The target is a nicotinamide-nucleotide amidohydrolase family protein from Bacteria, and the binder is a 67-residue minibinder. Every structure here is a model and every result is a change in a structure predictor's confidence in the interface; nothing was measured in a lab.

Target sequence: MGGAAGNGVDAPLMSKSANNIKIEDMLGPICKRMGWYIAVAESCTGGMVGGRITSVPGSSEYFSGGVIAYSNRLKTSLLGVPSELIDEEGAVSESVARAMAIGVIRATGSQVGLSTTGVAGPGSSDKKPPGTVYIAVKTPKVLDVKALSLSGSRREIRELTVSGALYFLVRVLEKADL

Starting design: EEYLDIFDDDQREAVKKKLEGLSPSDLPGDSMIVHAKVRDDDSGEDYIIFLSVNKKTMEIEDALVVQ

Predicted structure:
């Protein structure tokens, strides 16, 4: 007995509940219906977003792959992020997240780009505290960027970034699937 | 529907605690994404609720419980 989302009272094993939905399971139906392939541009998550997406059997039907642009140089050389943008705004920024999502679509020929760039910690970076993460989603219909404000250890922040990125992606796709 | 009605007691407590400590950030966008951690005492596992919060009203616009 649950609501539309977030009800875990009657589903302790995650098999019956919206409360414990695996976010990555929600991507396929929408992408197949839209005819869209997803590519990821990952920095702080180090490939973990792609790993989560590919954990779903059949994800090759809507997932192209992506780029792990962990260094600023690779953001420029592989994703086309202008080096001056990185110099001016920092790698952990809305502008760079947006450019990464655009660049990975271009690099892979996909329709949807998802980027992650942020501060996993324990130290700060680009004058931002640990847990500051920018996620960009580019589709044929929209380009949207959201910031995540996370807390926890470096490991926890990276894992939450993956889940948060996938949450944002699903919501953008659902909105496009009108 | 109000989002508080869709949460069980443990979820509602965690969400309320998160919102009480939350202030509008200088981060970009009309909304911000935050998370609340919930302990399921029956399973002993923690899980996460992601919340999208409107920066002007500080009210929940969307929520998703994830493992």
């Amino acid at each position: 007995m649950g609501g539309a989302a977030g009800n875990g009272v009657d589903a302790p094993l995650m098999s019956k509940s919206a409360n414990n939905i695996k976010i990555e399971d929600m991507l396929g139906p929408i992408c197949k219906r839209m005819g869209w392939y997803i590519a990821v541009a990952e920095s702080c998550t180090g490939g973990m977003v792609g790993g989560r997406i590919t954990s779903v059997p059949g994800s090759s039907e809507y997932f192209s792959g992506g780029v792990i642009a962990y260094s600023n140089r690779l953001k420029t050389s592989l994703l086309g992020v202008p080096s001056e943008l990185i110099d001016e705004e920092g790698a952990v920024s809305e502008s760079v997240a947006r450019a990464m999502a655009i660049g990975v679509i271009r690099a892979t020929g996909s329709q949807v780009g998802l980027s992650t760039t942020g501060v996993a910690g324990p130290g700060s970076s680009d004058k931002k505290p640990p847990g500051t993460v920018y996620i960009a989603v580019k589709t044929p219909k929209v380009l949207d960027v959201k910031a995540l404000s996370l807390s926890g250890s470096r490991r926890e922040i990276r894992e939450l970034t993956v889940s948060g990125a996938l949450y944002f992606l699903v919501r953008v796709l659902e909105k496009a699937d009108l | 529907e109000e989002y508080l009605d869709i949460f069980d007691d443990d979820q509602r407590e965690a969400v309320k605690k998160k919102l009480e400590g939350l202030s509008p950030s200088d981060l970009p966008g009309d909304s911000m994404i935050v998370h609340a951690k919930v302990r399921d005492d029956d399973s002993g596992e923690d899980y996460i609720i992601f919340l999208s919060v409107n920066k002007k009203t500080m009210e929940i616009e969307d929520a998703l419980v994830v493992q």

The starting binder had one helix and three strands. On its first strand, I33 shared backbone hydrogen bonds with the target's A147 and S149, while its side chain lay against K146, L148 and Y167. On the second, F50 sat against the target's L160, S163, G164 and Y167. On the third, D62 formed a salt bridge with the target's R171 and a hydrogen bond to Y167. This design was the first baseline; each mutant below was built on the best design so far.

## Mutant 1: D8S, I33P, Q67R

D8 was in a loop near the start of the binder, I33 on the first strand and Q67 at the tail. The predicted outcome of D8S, I33P and Q67R together was a loss of binding to the target. The model could not place this mutant with confidence, so its new contacts are unknown. In the baseline, D8 had no steady contact and Q67 lay against K22, while I33 was bonded to the target's strand. Proline lacks the backbone hydrogen that such pairing often uses, which may have hurt. The baseline stayed as it was.

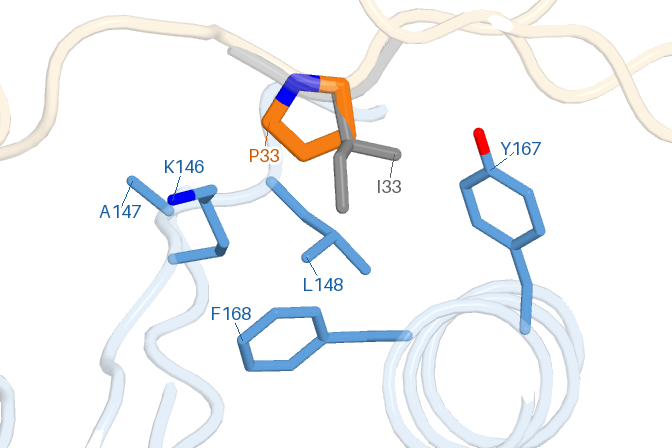
Close-up of I33P laid onto the earlier design's pose, with the old side chain in gray, the new one in orange and target residues K146, A147, L148, Y167 and F168 in blue. Throughout, dashed lines are the polar contacts of just the one model drawn; the text counts only contacts that most of the models share.

## Mutant 2: K18R

K18 sat on the helix, with no steady contact to the target. Carrying K18R, the binder was predicted to be a stronger binder than the baseline. R18 made a hydrogen bond to the backbone of the target's S149. Both side chains are positively charged, so the gain probably owed more to arginine's larger hydrogen-bonding group than to charge, though the whole pose also shifted. K18R was carried forward.

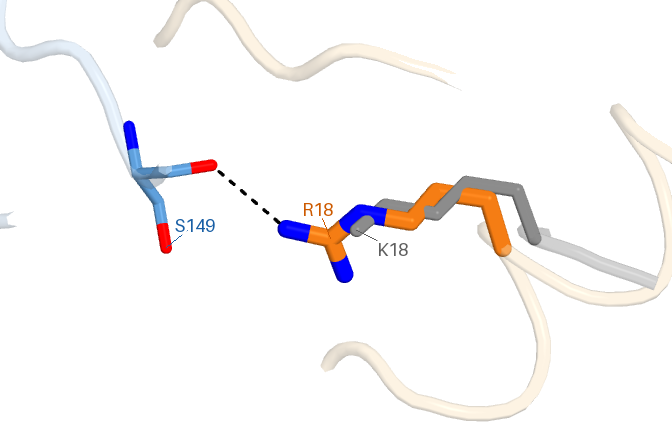
Close-up of K18R, with target residue S149.

## Mutant 3: I6L, L64E, V66M

I6 was in the first loop; L64 and V66 were on the third strand. Computed for I6L, L64E and V66M together: tighter binding to the target. L6 kept I6's contact with M14, added L13 and formed a backbone hydrogen bond with it. L64 had rested on I23 and Y167; E64 kept Y167 and gained a salt bridge with R171. M66 held V66's place against I23 and also reached Y167. The opposite charges of E64 and R171 offer a likely reason, but the three mutations were not separated. All three were kept.

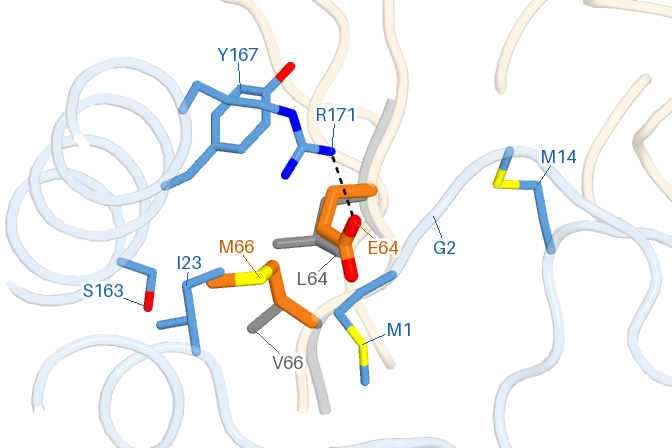
Close-up of L64E and V66M, with target residues M1, G2, M14, I23, S163, Y167 and R171.

## Mutant 4: L27F, P28S, Q67R

L27 and P28 were neighbors in the loop before the first strand, and Q67 was the last residue. The predicted outcome of L27F, P28S and Q67R was a large gain in binding to the target. The contacts explain only part of it. F27 lost L27's hold on Y134 and A147, and R67 made only slight contact with S17 and K22, as Q67 had with N20. S28, however, replaced P28's contact with E94 by a hydrogen bond, and the unchanged M32 now met A147 and S149. Serine's polar side chain plausibly suited the charged E94 better than proline did. All three mutations joined the baseline.

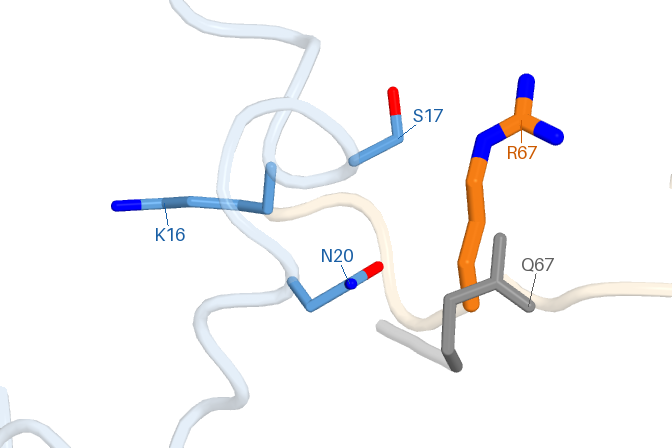
Close-up of Q67R, with target residues K16, S17 and N20.

## Mutant 5: R18E, S28Q, S31A, F50L

This mutant changed the helix (R18), the loop (S28), the first strand (S31) and the second strand (F50). Carrying R18E, S28Q, S31A and F50L, the binder was predicted to be a far weaker binder than the baseline. It settled into a different pose. E18 lost R18's slight contact with S149, Q28 lost the hydrogen bond to E94, and A31 lost one to K146, touching E156 instead. L50 kept only S163 of F50's four partners. Leucine is smaller than phenylalanine and has no aromatic ring, which may have contributed, but four changes came at once. None was kept.

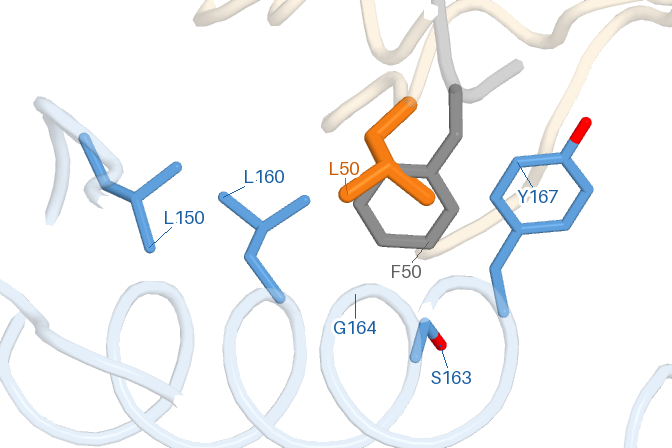
Close-up of F50L, with target residues L150, L160, S163, G164 and Y167.

## Mutant 6: E1M, E20A, I48V, S52T

E1 was the first residue, E20 was on the helix, and I48 and S52 were on the second strand. Computed for E1M, E20A, I48V and S52T together: tighter binding to the target. Positions 1 and 20 had no steady contact before or after. V48 still rested against L160, as I48 had. T52 formed a hydrogen bond to Y167, where S52 had only brushed K146 and Y167. Threonine keeps serine's hydroxyl and adds a little bulk, which may have helped, though its share is unknown. All four were carried forward.

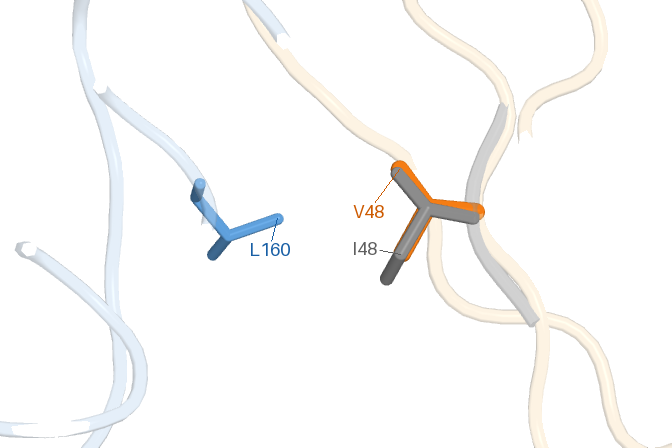
Close-up of I48V, with target residue L160.

## Mutant 7: S28H, D62Q, V65R

S28 was in the loop; D62 and V65 were on the third strand. The predicted outcome of S28H, D62Q and V65R was a large loss of binding to the target. H28 gave up E94 for a hydrogen bond and contact with Y134. R65 kept V65's contact with M14 and added N19. D62 had been bonded to both Y167 and R171, but Q62 merely lay against R171. Glutamine carries no charge, so it could not replace the salt bridge, a probable part of the loss. Nearby, A63's backbone hydrogen bond to R171 also disappeared. The baseline was unchanged.

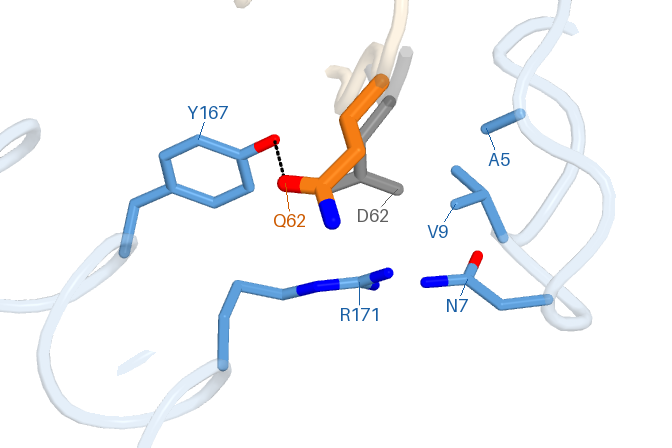
Close-up of D62Q, with target residues A5, N7, V9, Y167 and R171.

## Mutant 8: L51I

L51 was on the second strand, in no more than slight contact with the target's Y167. Carrying L51I, the binder was predicted to be no different a binder from the baseline. I51 met Y167 just as lightly, and the only other shift was M66 trading S163 for Y167. Leucine and isoleucine are equally greasy and the same size, so a small effect at this marginal position is unsurprising. L51 stayed.

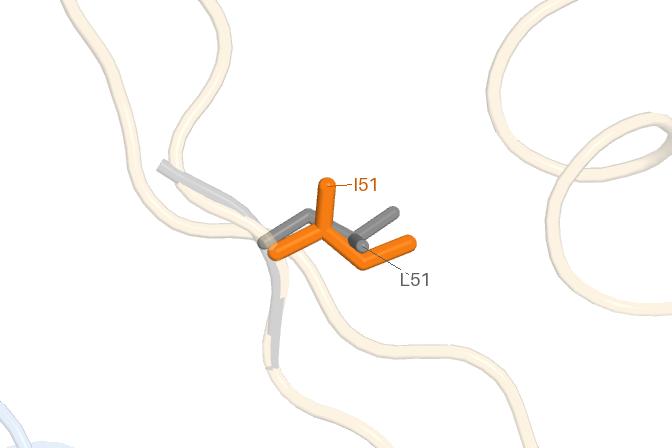
Close-up of L51I, with no target residue near enough to be drawn.

## Mutant 9: L6F

L6, in the first loop, lay against the target's L13 and M14. Computed for L6F: practically unaltered binding to the target. F6 kept M14 and swapped L13 for A11. E64 and the backbone of V65 also gained hydrogen bonds to S17, yet no predicted benefit followed, and the contacts do not say why. One greasy side chain had replaced another, which may be all this spot needs. L6 stayed.

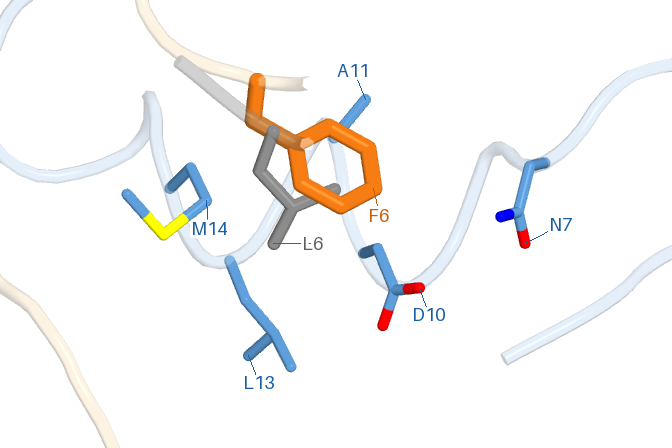
Close-up of L6F, with target residues N7, D10, A11, L13 and M14.

## Mutant 10: Q11E, I33V, Y47Q, F50T

Q11 was on the helix, I33 on the first strand, and Y47 and F50 on the second. The predicted outcome of Q11E, I33V, Y47Q and F50T was a large loss of binding to the target. No reliable pose emerged. In the baseline, Q11 had only grazed M14 and Y47 had no steady contact, whereas I33 and F50 were both well buried in contacts. Threonine is smaller and more polar than phenylalanine, so F50T is a reasonable suspect, but not an isolated one. The baseline held.

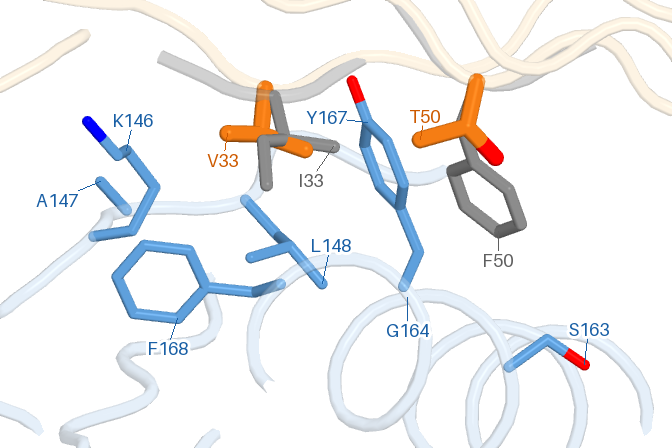
Close-up of I33V and F50T laid onto the earlier design's pose, with target residues K146, A147, L148, S163, G164, Y167 and F168.

## Mutant 11: F7Y, Q11E, E64D, V65F

F7 was in the first loop, Q11 on the helix, and E64 and V65 on the third strand. Carrying F7Y, Q11E, E64D and V65F, the binder was predicted to be a far weaker binder than the baseline. E11 gained a salt bridge with K16, but Y7 and F65 both lost M14, as did the unchanged L6. D64 still met Y167 but lost I23 and the salt bridge with R171. Aspartate has glutamate's charge on a shorter side chain, perhaps too short here. None of the four was kept.

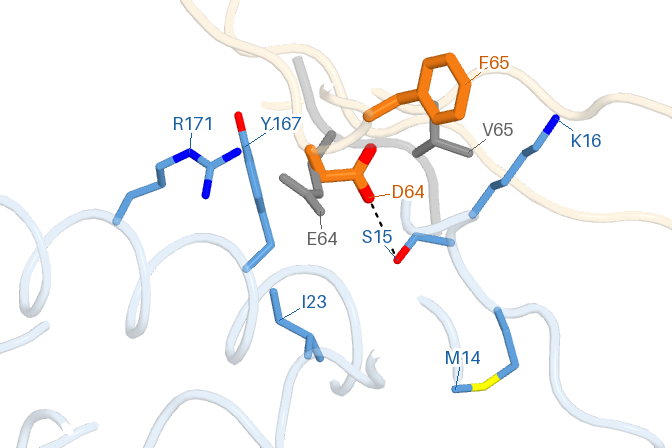
Close-up of E64D and V65F, with target residues M14, S15, K16, I23, Y167 and R171.

## Mutant 12: D40E, F50L, R67G

D40 was on the first strand, F50 on the second and R67 at the tail. Computed for D40E, F50L and R67G: much weaker binding to the target. Again the pose was too uncertain to read. D40 had lacked steady contact and R67 had only skimmed K22, so the loss of F50's aromatic bulk is the likelier culprit, though unproven. The baseline stayed.

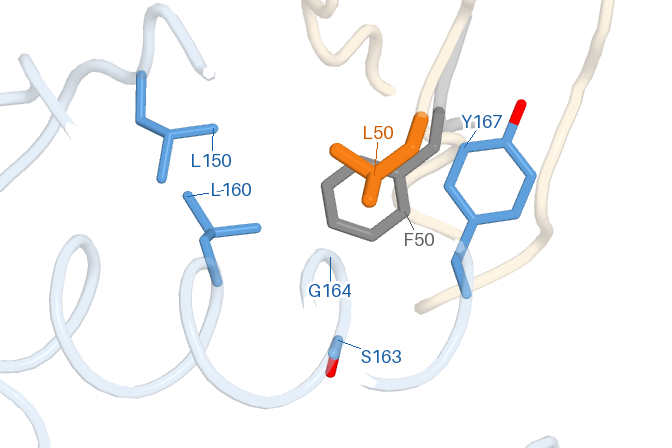
Close-up of F50L laid onto the earlier design's pose, with target residues L150, L160, S163, G164 and Y167.

## Mutant 13: R18S, M32Y, A63Y, R67W

R18 was on the helix, M32 on the first strand, A63 on the third and R67 at the tail. The predicted outcome of R18S, M32Y, A63Y and R67W was a large loss of binding to the target. The pose shifted. S18 lost the slight touch on S149, and Y32 kept A147 but not S149. Y63 held its backbone hydrogen bond to R171, and W67 gained one to K22. F27 found E94, Y134 and V145, but L6 and F7 left M14, and D62 lost its hydrogen bond to Y167. Three bulky aromatic residues arriving together may have disturbed the fit. None was carried forward.

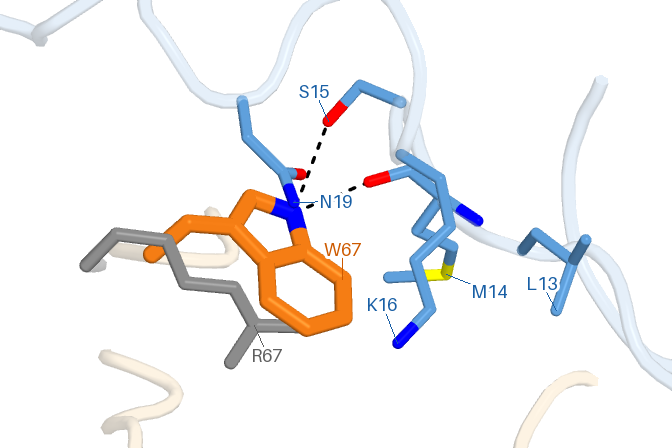
Close-up of R67W, with target residues L13, M14, S15, K16 and N19.

## Mutant 14: R18L, I33E, F50Y

This mutant changed the helix (R18) and the first two strands (I33 and F50). Carrying R18L, I33E and F50Y, the binder was predicted to be a far weaker binder than the baseline. No trustworthy pose was found. I33 had faced L148 and Y167 as well as K146, and a charged glutamate probably sat poorly beside such largely greasy neighbors. The other two mutations may have added to the loss. The baseline remained.

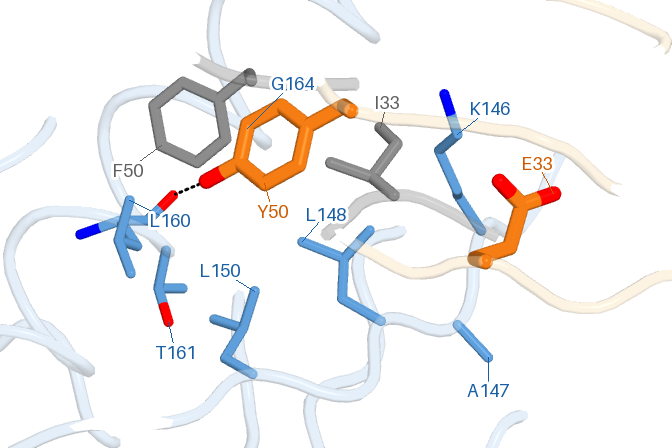
Close-up of I33E and F50Y, with target residues K146, A147, L148, L150, L160, T161 and G164.

## Mutant 15: L6I

L6 was the loop residue resting on the target's L13 and M14. Computed for L6I: essentially unaltered binding to the target. I6 kept M14 and exchanged L13 for P12. The two side chains are equal in size and greasiness, which fits the flat result. L6 was retained.

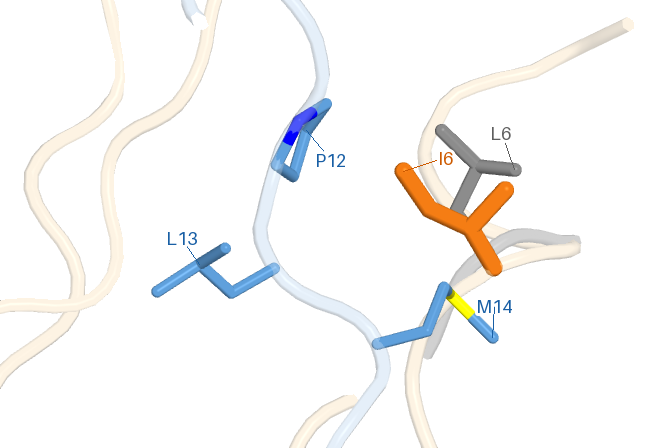
Close-up of L6I, with target residues P12, L13 and M14.

## The final design

The best design was therefore the baseline set by mutant 6, predicted to bind far better than the starting design.

Final design: MEYLDLFDDDQREAVKKRLAGLSPSDFSGDSMIVHAKVRDDDSGEDYVIFLTVNKKTMEIEDAEVMR

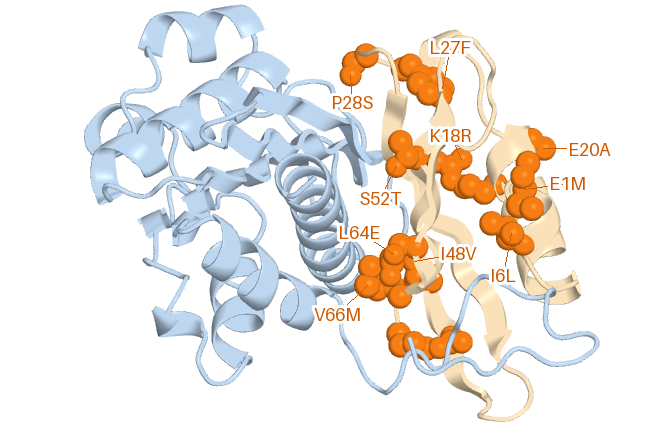
The whole final complex, with the target in pale blue, the binder in pale orange and the side chains that differ from the start as orange spheres.

## What this target wants from a binder

The predictions favor a greasy, aromatic center with charged partners beside it. Position 50 faces the target's L160, S163, G164 and Y167, and phenylalanine is the safest choice: every mutant with leucine, threonine or tyrosine there fared far worse, though always alongside other changes. Position 33 pairs with the target's strand at A147 and S149. Isoleucine served well, while proline, valine and glutamate all appeared in losing combinations.

On the third strand, the target's R171 favors negative charge. Keep aspartate at 62 and glutamate at 64; the uncharged or shortened replacements came with large predicted losses, again in company. At position 28, a small polar serine that bonds to E94 looks better than glutamine or histidine, and threonine at 52 can bond to Y167.

Near M14, greasy contact seems to be enough at position 6, where leucine, isoleucine and phenylalanine were predicted to be equivalent. Position 51 also tolerated a swap between leucine and isoleucine. On the helix, arginine at 18 was the one change shown to help by itself. What to avoid, then, is shrinking F50, disturbing I33, or removing the acids that face R171.